Redesigning a nanobody against a RelE/ParE family toxin

The target was a bacterial RelE/ParE family toxin from a type II toxin-antitoxin system.

Target sequence: MKFGKSDAKRGWDELCRTATANARRAFEVLRAQPCPFPETTRQHRLKGSLRSTTFDGQSYPLWQYEVTSGGRIWYCVDEAKRIVWLLHAGPKHPKATE

Starting nanobody, numbered sequentially rather than by an antibody scheme: QVQLQESGGGLVQAGDSLRLSCAASGRTFSIQAMGWFRQAPGKEREFVAGIEFIFGKTHYADFVKGRFTISRDNVKNTVYLQMNSLKPEDTAVYYCAARGYDSLGRLISPDLYWGQGTQVTVSS

Backbone model:
Amino acid sequence: MKFGKSDAKRGWDELCRTATANARRAFEVLRAQPCPFPETTRQHRLKGSLRSTTFDGQSYPLWQYEVTSGGRIWYCVDEAKRIVWLLHAGPKHPKATE
Amino acid sequence: QVQLQESGGGLVQAGDSLRLSCAASGRTFSIQAMGWFRQAPGKEREFVAGIEFIFGKTHYADFVKGRFTISRDNVKNTVYLQMNSLKPEDTAVYYCAARGYDSLGRLISPDLYWGQGTQVTVSS
């Protein structure tokens, strides 16, 4: 897991402080199974305007994992390099309306 | 479009084994995961087994209890379902499903591509 945005790193660090066990579980889940099949309510692709993101000049499906009832992470996966890029961490993404 | 072709279904007796195959073809940029669902008469379609292609992780429904094994052939975009110790309650139409999207992250079709199904019938 690597950070694609500074806001994501700050949000992840906050989740690690406030919900340490859930953050550890989220890290292990993303290491082992970032793109589950089938998708679940806790771990699935986003839809609509959030269904994809451009990162480092390439377009990726955008994924969500529910760390806590109020805390989410959004990520994309570089399949060739097997890298999970964290793009948001914290409550529902505050910049979704920008 | 992705096309999924199932094979290997048939009529067998309880305790027998069957091996289902599903070959994916067509102009998909990437197939990320494939799996099997089944639907018995009068029931809703249910997940059986799946494999995602990034890390090779497999997942099985609880009712499988080690009787079924999913595997893949990366070169051919083909998955297999080895079904051992079959029971009459395994009787169903078995559907292959795949998740694939283009380089822009758009779905190539609905959330999953589906095959036509292959009948598995297990007599007592």

None of these binders was made or tested; all structures and binding effects are predictions.

The first variant changed binder Phe55 to Leu in CDR2 and Leu112 to Met in CDR3. Phe55 had rested against target Pro34 and Arg82, and Leu112 against target Phe37. The pair was predicted to disfavor binding strongly. No reliable complex emerged, and neither substitution could be blamed individually.

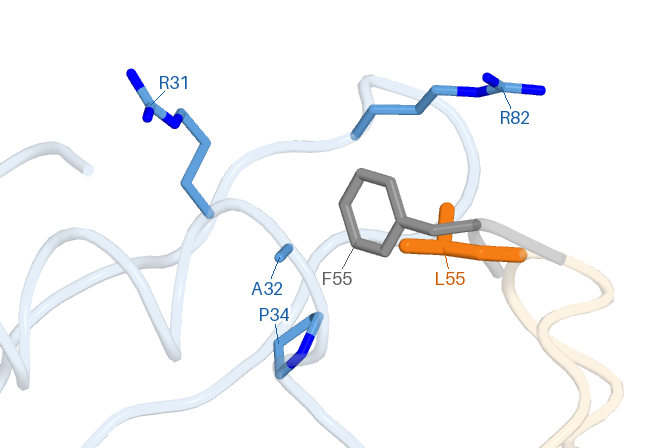
Phe55 to Leu, with the old side chain gray, the new one orange, and target residues including Pro34 and Arg82 blue. Here and below, any dashes link polar atoms that lie close in one sampled model; the text follows the consensus of the predictions, so the two can differ.

Next came Glu52 to Val in CDR2 with Arg99 to Trp in CDR3. Glu52 only grazed target Cys35, while Arg99 hydrogen-bonded to the target backbone at Cys35 and Pro36, lay against Phe37, Arg45 and Trp63, and formed a salt bridge with Glu39. The computed verdict was very unfavorable. The binder found no convincing placement, plausibly because tryptophan cannot reproduce arginine's polar network.

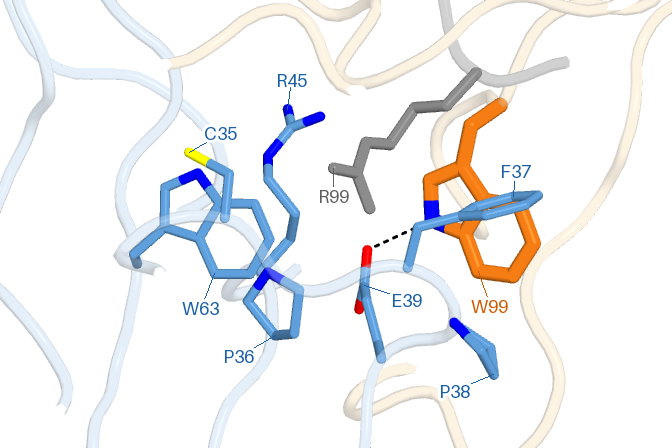
Arg99 to Trp, among target Cys35, Pro36, Phe37 and Glu39.

In CDR3, Leu104 to Asp was paired with Ile108 to Leu. Leu104 had a backbone hydrogen bond with target Ser59, and Ile108 had no lasting contact. Together they strengthened predicted binding, and this variant became the parent for further substitutions. Asp104 had no steady partner, and Leu108 brushed target Arg51. Binder Ser109 gained a backbone hydrogen bond with target Arg45, while binder Asp111 lost its salt bridge to target Lys47, suggesting that the loop had resettled.

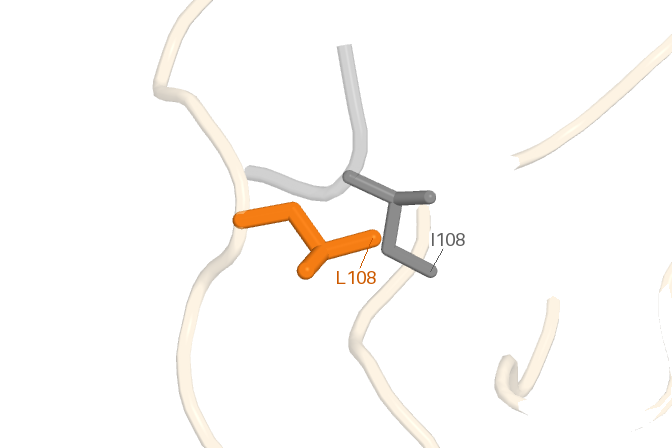
Ile108 to Leu, with no target residue near enough to draw.

Pro110 to Leu replaced a CDR3 residue that shared a backbone hydrogen bond with target Arg45. It impaired modelled binding and was dropped. Leucine kept that bond and added packing against target Arg45 and Lys47, so the contacts did not explain the loss.

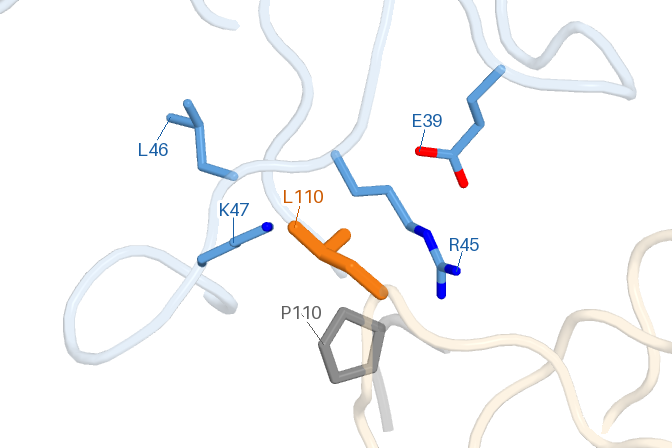
Pro110 to Leu, near target Arg45 and Lys47.

Lys57 to Asn in CDR2 came with Asp111 to Glu in CDR3. Lys57 lay against target Gln33, and Asp111 skimmed target Arg45. The combination favored predicted binding and was kept. Asn57 retained the packing and added a hydrogen bond to the backbone of target Ala32, while Glu111 made no stable contact. A short amide may suit that exposed backbone, though its contribution was not isolated.

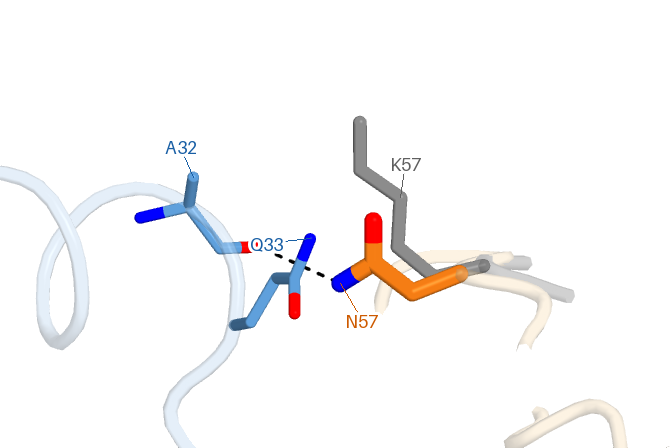
Lys57 to Asn, beside target Ala32 and Gln33.

Phe55 to Ser exchanged a ring that sat against target Pro34, Val77 and Arg82. The prediction was strongly unfavorable, and the parent stood. No dependable complex formed, probably because serine is too small and polar to cover the proline ring and the aliphatic stem of the arginine.

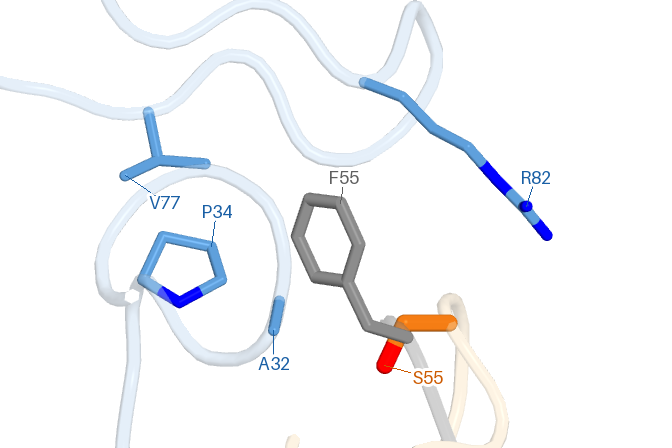
Phe55 to Ser, facing target Pro34, Val77 and Arg82.

Glu52 to Thr was combined with Leu107 to Lys in CDR3. Glu52 lightly touched target Cys35 and Phe37, and Leu107 leaned on target Arg51 and Ser52. The pair weakened computed binding and was discarded. Thr52 kept the same faint contacts, but Lys107 lost the packing and brought a positive charge near target Arg51, making repulsion a likely cause.

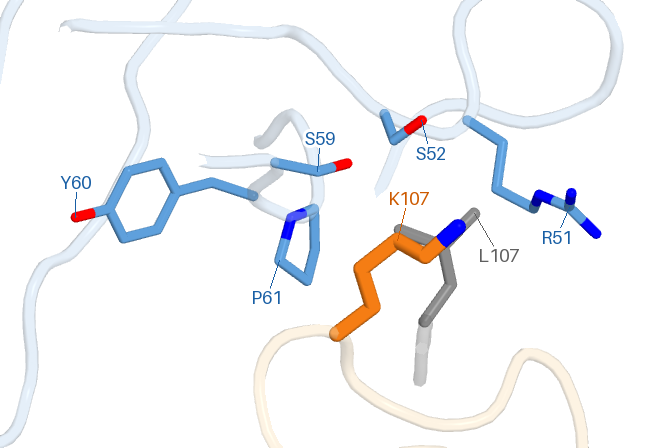
Leu107 to Lys, near target Arg51 and Ser52.

The next variant carried Phe55 to Tyr, Arg106 to Gly and Pro110 to Leu. Phe55 still met target Pro34, Val77 and Arg82; in CDR3, Arg106 had no steady partner and Pro110 grazed target Arg45 and Arg51. The trio improved predicted binding and became the parent. Tyr55 covered target Ala32, Pro34 and Arg82, and Gly106 brushed target Ser59. Leu110 made a backbone hydrogen bond with target Arg45 and nestled against it, Pro61 and Trp63.

Elsewhere, binder Asp104 gained a salt bridge to target Arg51, Leu108 a backbone hydrogen bond with target Ser59, and Gln32 contact with target Cys35, while Leu107 left target Ser52. Leu110 had hurt on its own in an earlier parent, so perhaps a more flexible loop now let it reach a more hydrophobic site.

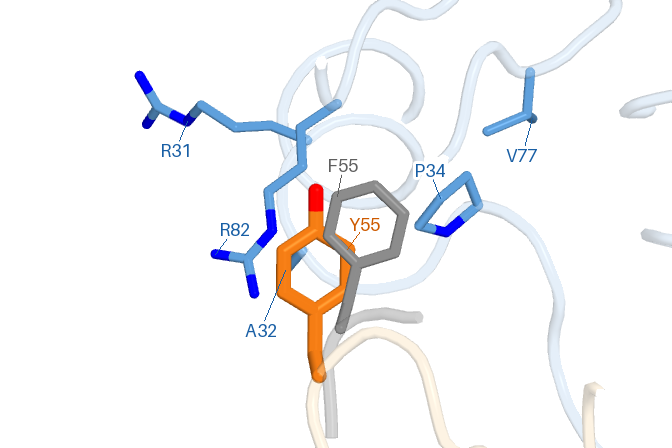
Phe55 to Tyr, with target Ala32, Pro34 and Arg82.

Glu52 to Lys, Arg99 to Trp, Leu108 to Met and Glu111 to Gln were introduced together. Both glutamates were marginal contacts, Arg99 held its network around target Glu39, and Leu108 had backbone hydrogen bonds with target Ser52 and Ser59 and packed against Ser59 and Pro61. The set heavily disfavored modelled binding and gave no credible complex. Losing Arg99 was again a suspect.

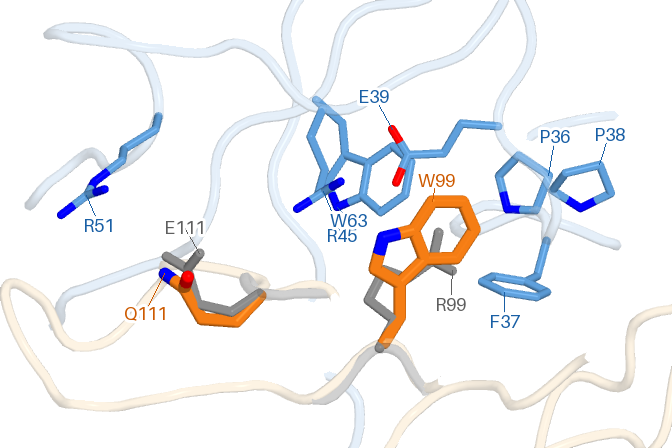
Arg99 to Trp and Glu111 to Gln, laid onto the parent's pose near target Glu39, Arg45 and Trp63.

Leu108 to Ile and Leu110 to Phe altered the two leucines lying against target Pro61. The computed effect was very unfavorable. Ile108 lost its backbone hydrogen bonds and held only target Ser59, while Phe110 held only target Pro61. The binder also lost the Asp104 salt bridge and Gln32's contact with target Cys35. Shape, beyond simple hydrophobicity, seemed to matter here.

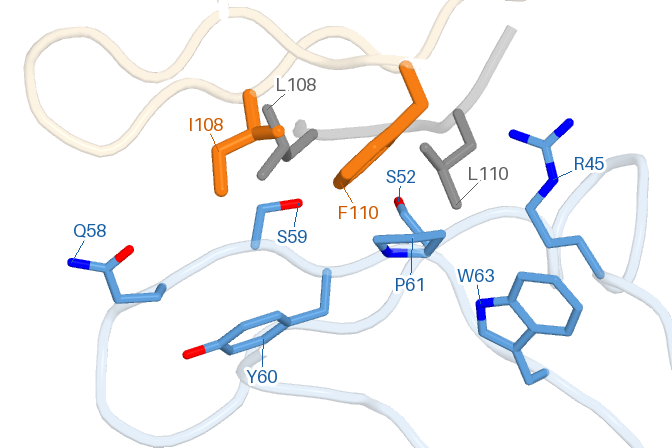
Leu108 to Ile and Leu110 to Phe, around target Ser59, Pro61 and Trp63.

Ser103 to Arg changed a CDR3 residue with no persistent target contact. It strengthened predicted binding and was carried forward. Arg103 had no steady partner either, although binder Leu107 regained target Ser52. The contacts offered little explanation, and the effect may have been indirect.

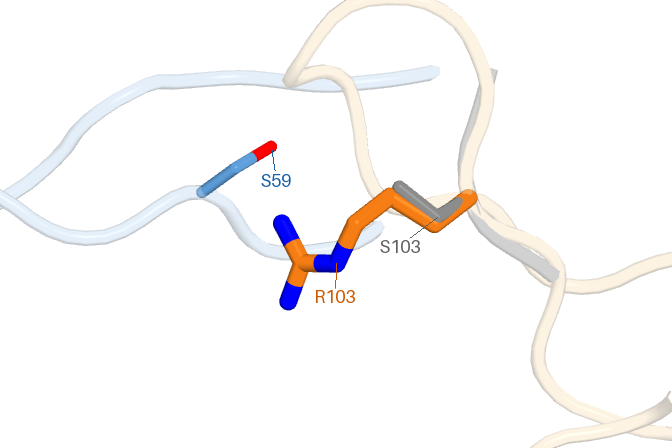
Ser103 to Arg, with target Ser59.

Gly35 to Asp in CDR1 accompanied Arg99 to Lys and Leu108 to Thr. Gly35 just reached target Phe37, while Arg99 and Leu108 held their hydrogen bonds around target Cys35 and Ser59, respectively. These changes severely impaired computed binding, leaving no reliable placement. Lysine keeps the charge but lacks arginine's flat, multiply bonding head, which may have mattered, as may either other substitution.

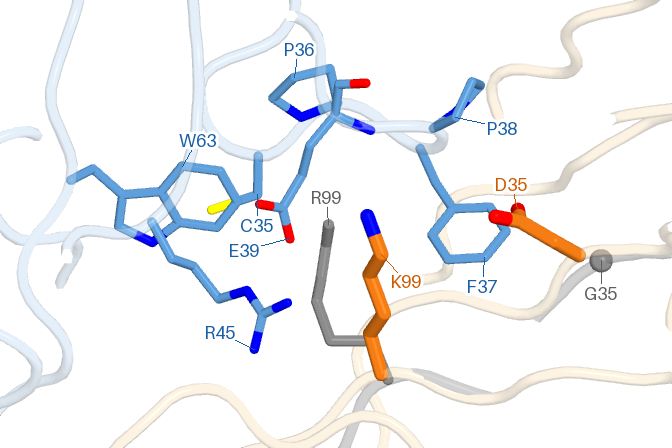
Arg99 to Lys and Gly35 to Asp, laid onto the parent's pose near target Phe37 and Glu39.

Tyr55 to Ala, Leu108 to Phe and Leu112 to Asn replaced residues lying on target Pro34 and Arg82, on Ser59 and Pro61, and on Phe37, respectively. They were predicted to disfavor binding greatly. No trustworthy complex appeared, perhaps because separate packing sites were disturbed at once.

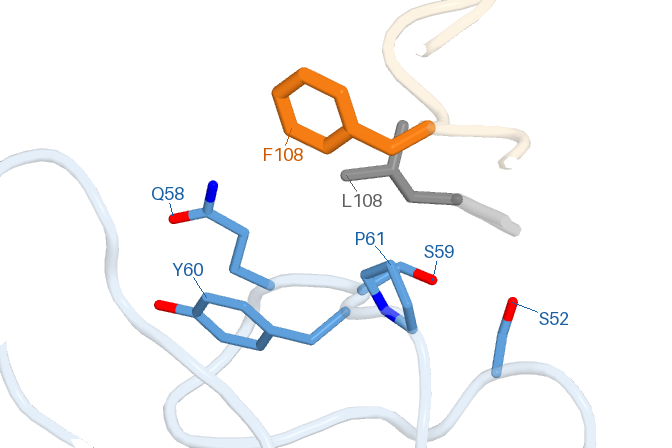
Leu108 to Phe, beside target Ser59, Tyr60 and Pro61.

Another variant combined Gln32 to Asn in CDR1, Glu52 to Thr and Ile54 to Val in CDR2, and Ser109 to Val in CDR3. Gln32 and Ile54 both met target Cys35 and Glu79, Glu52 grazed target Cys35, and Ser109 lay on target Arg51. The prediction was favorable, and all four entered the parent. Asn32 kept the hydrogen bond to target Glu79 and packed against it. Val54 retained a backbone hydrogen bond with target Arg82 and now leaned on that residue too. Thr52 stayed peripheral, and Val109 stayed on target Arg51. Binder Leu108 gained target Tyr60, while Arg99 lost its packing on target Arg45. Shorter side chains may have allowed closer seating, but the credit could not be divided.

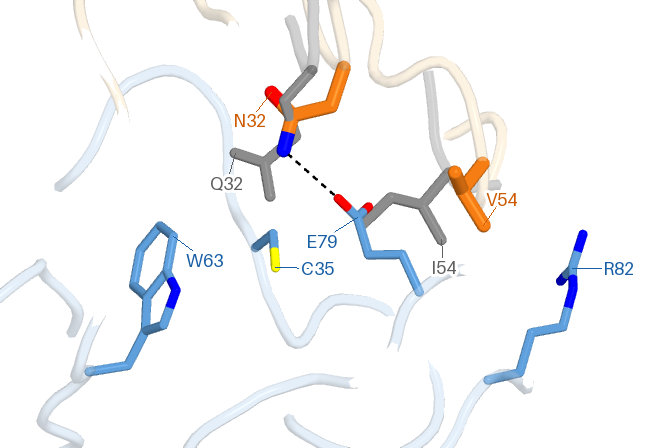
Ile54 to Val and Gln32 to Asn, near target Glu79 and Arg82.

Arg99 to Trp was then tried alone, with the arginine still bonded to target Cys35, Pro36 and Glu39. It sharply weakened modelled binding. No convincing complex remained, showing that this substitution sufficed by itself and supporting a central role for the arginine's polar network.

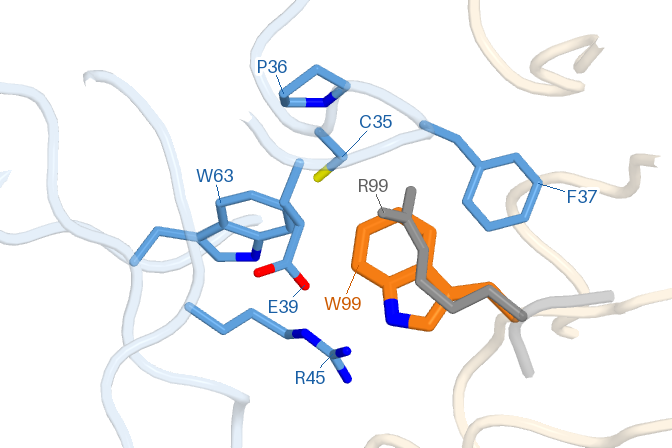
Arg99 to Trp, with target Cys35, Pro36, Glu39 and Trp63.

Gly35 to Lys, His59 to Tyr, Gly106 to Thr and Leu107 to Arg came next. Gly35 skimmed target Phe37, His59 in CDR2 target Phe37 and Pro38, and Gly106 target Ser59, while Leu107 rested on target Ser52. Together they badly impaired predicted binding, and no clear binding mode survived. Crowding at the former glycines or positive charge near target Arg51 could have been responsible.

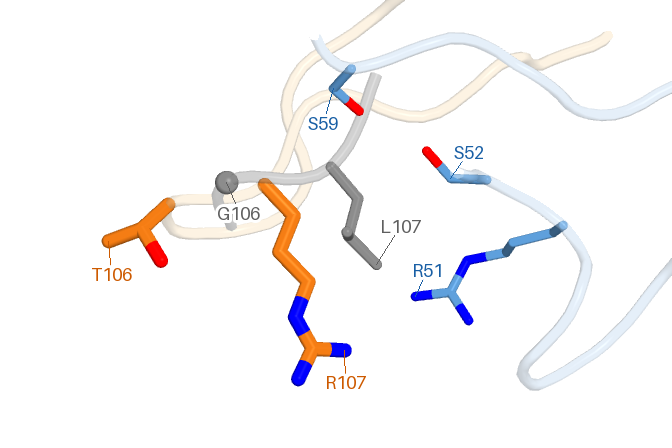
Leu107 to Arg and Gly106 to Thr, laid onto the parent's pose near target Arg51, Ser52 and Ser59.

Asn32 to Lys and Met34 to Glu in CDR1 were joined by Tyr55 to Met. Asn32 bonded to target Glu79, Met34 brushed target Phe37, and Tyr55 covered target Pro34 and Arg82. The set strongly disfavored computed binding. Lys32 hardly reached target Glu79 despite its opposite charge, Glu34 stayed marginal, and Met55 only grazed target Ala32. Binder Val54 also lost its packing on target Glu79 and its bond with target Arg82, suggesting that this whole edge had loosened.

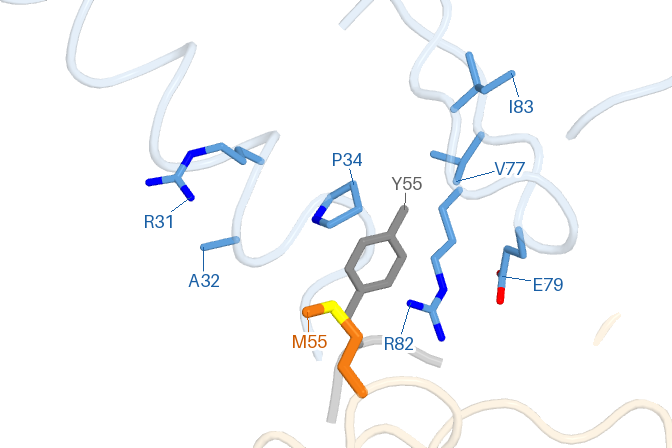
Tyr55 to Met, near target Ala32, Pro34 and Arg82.

The best design was therefore the parent that had acquired Asn32, Thr52, Val54 and Val109, on top of Tyr55, Asn57, Arg103, Asp104, Gly106, Leu108, Leu110 and Glu111. It was predicted to bind far better than the starting nanobody, with a confidently modelled interface.

Final sequence: QVQLQESGGGLVQAGDSLRLSCAASGRTFSINAMGWFRQAPGKEREFVAGITFVYGNTHYADFVKGRFTISRDNVKNTVYLQMNSLKPEDTAVYYCAARGYDRDGGLLVLELYWGQGTQVTVSS

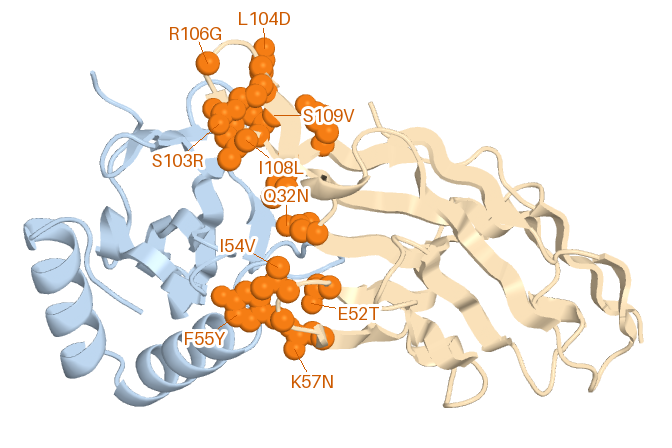
The final complex, with the target pale blue, the binder pale orange, and side chains that differ from the start as orange spheres.

For this target, the predictions favored a binder built around Arg99, which engaged the target's Cys35 and Pro36 backbone and its Glu39, while binder Ala33, Phe37 and Leu112 surrounded target Phe37. They favored an aromatic ring at binder position 55 against target Pro34 and Arg82, and leucines at 108 and 110 around target Pro61, though Leu110 depended on its context. Supported only in combination were short amides at 32 and 57, bonding to target Glu79 and Ala32, and an acid at 104 facing target Arg51. The predictions argued against replacing Arg99 or removing the ring at 55 and, less directly, against positive charge at 107, charged residues at 35, and reshaping the leucines at 108 and 110.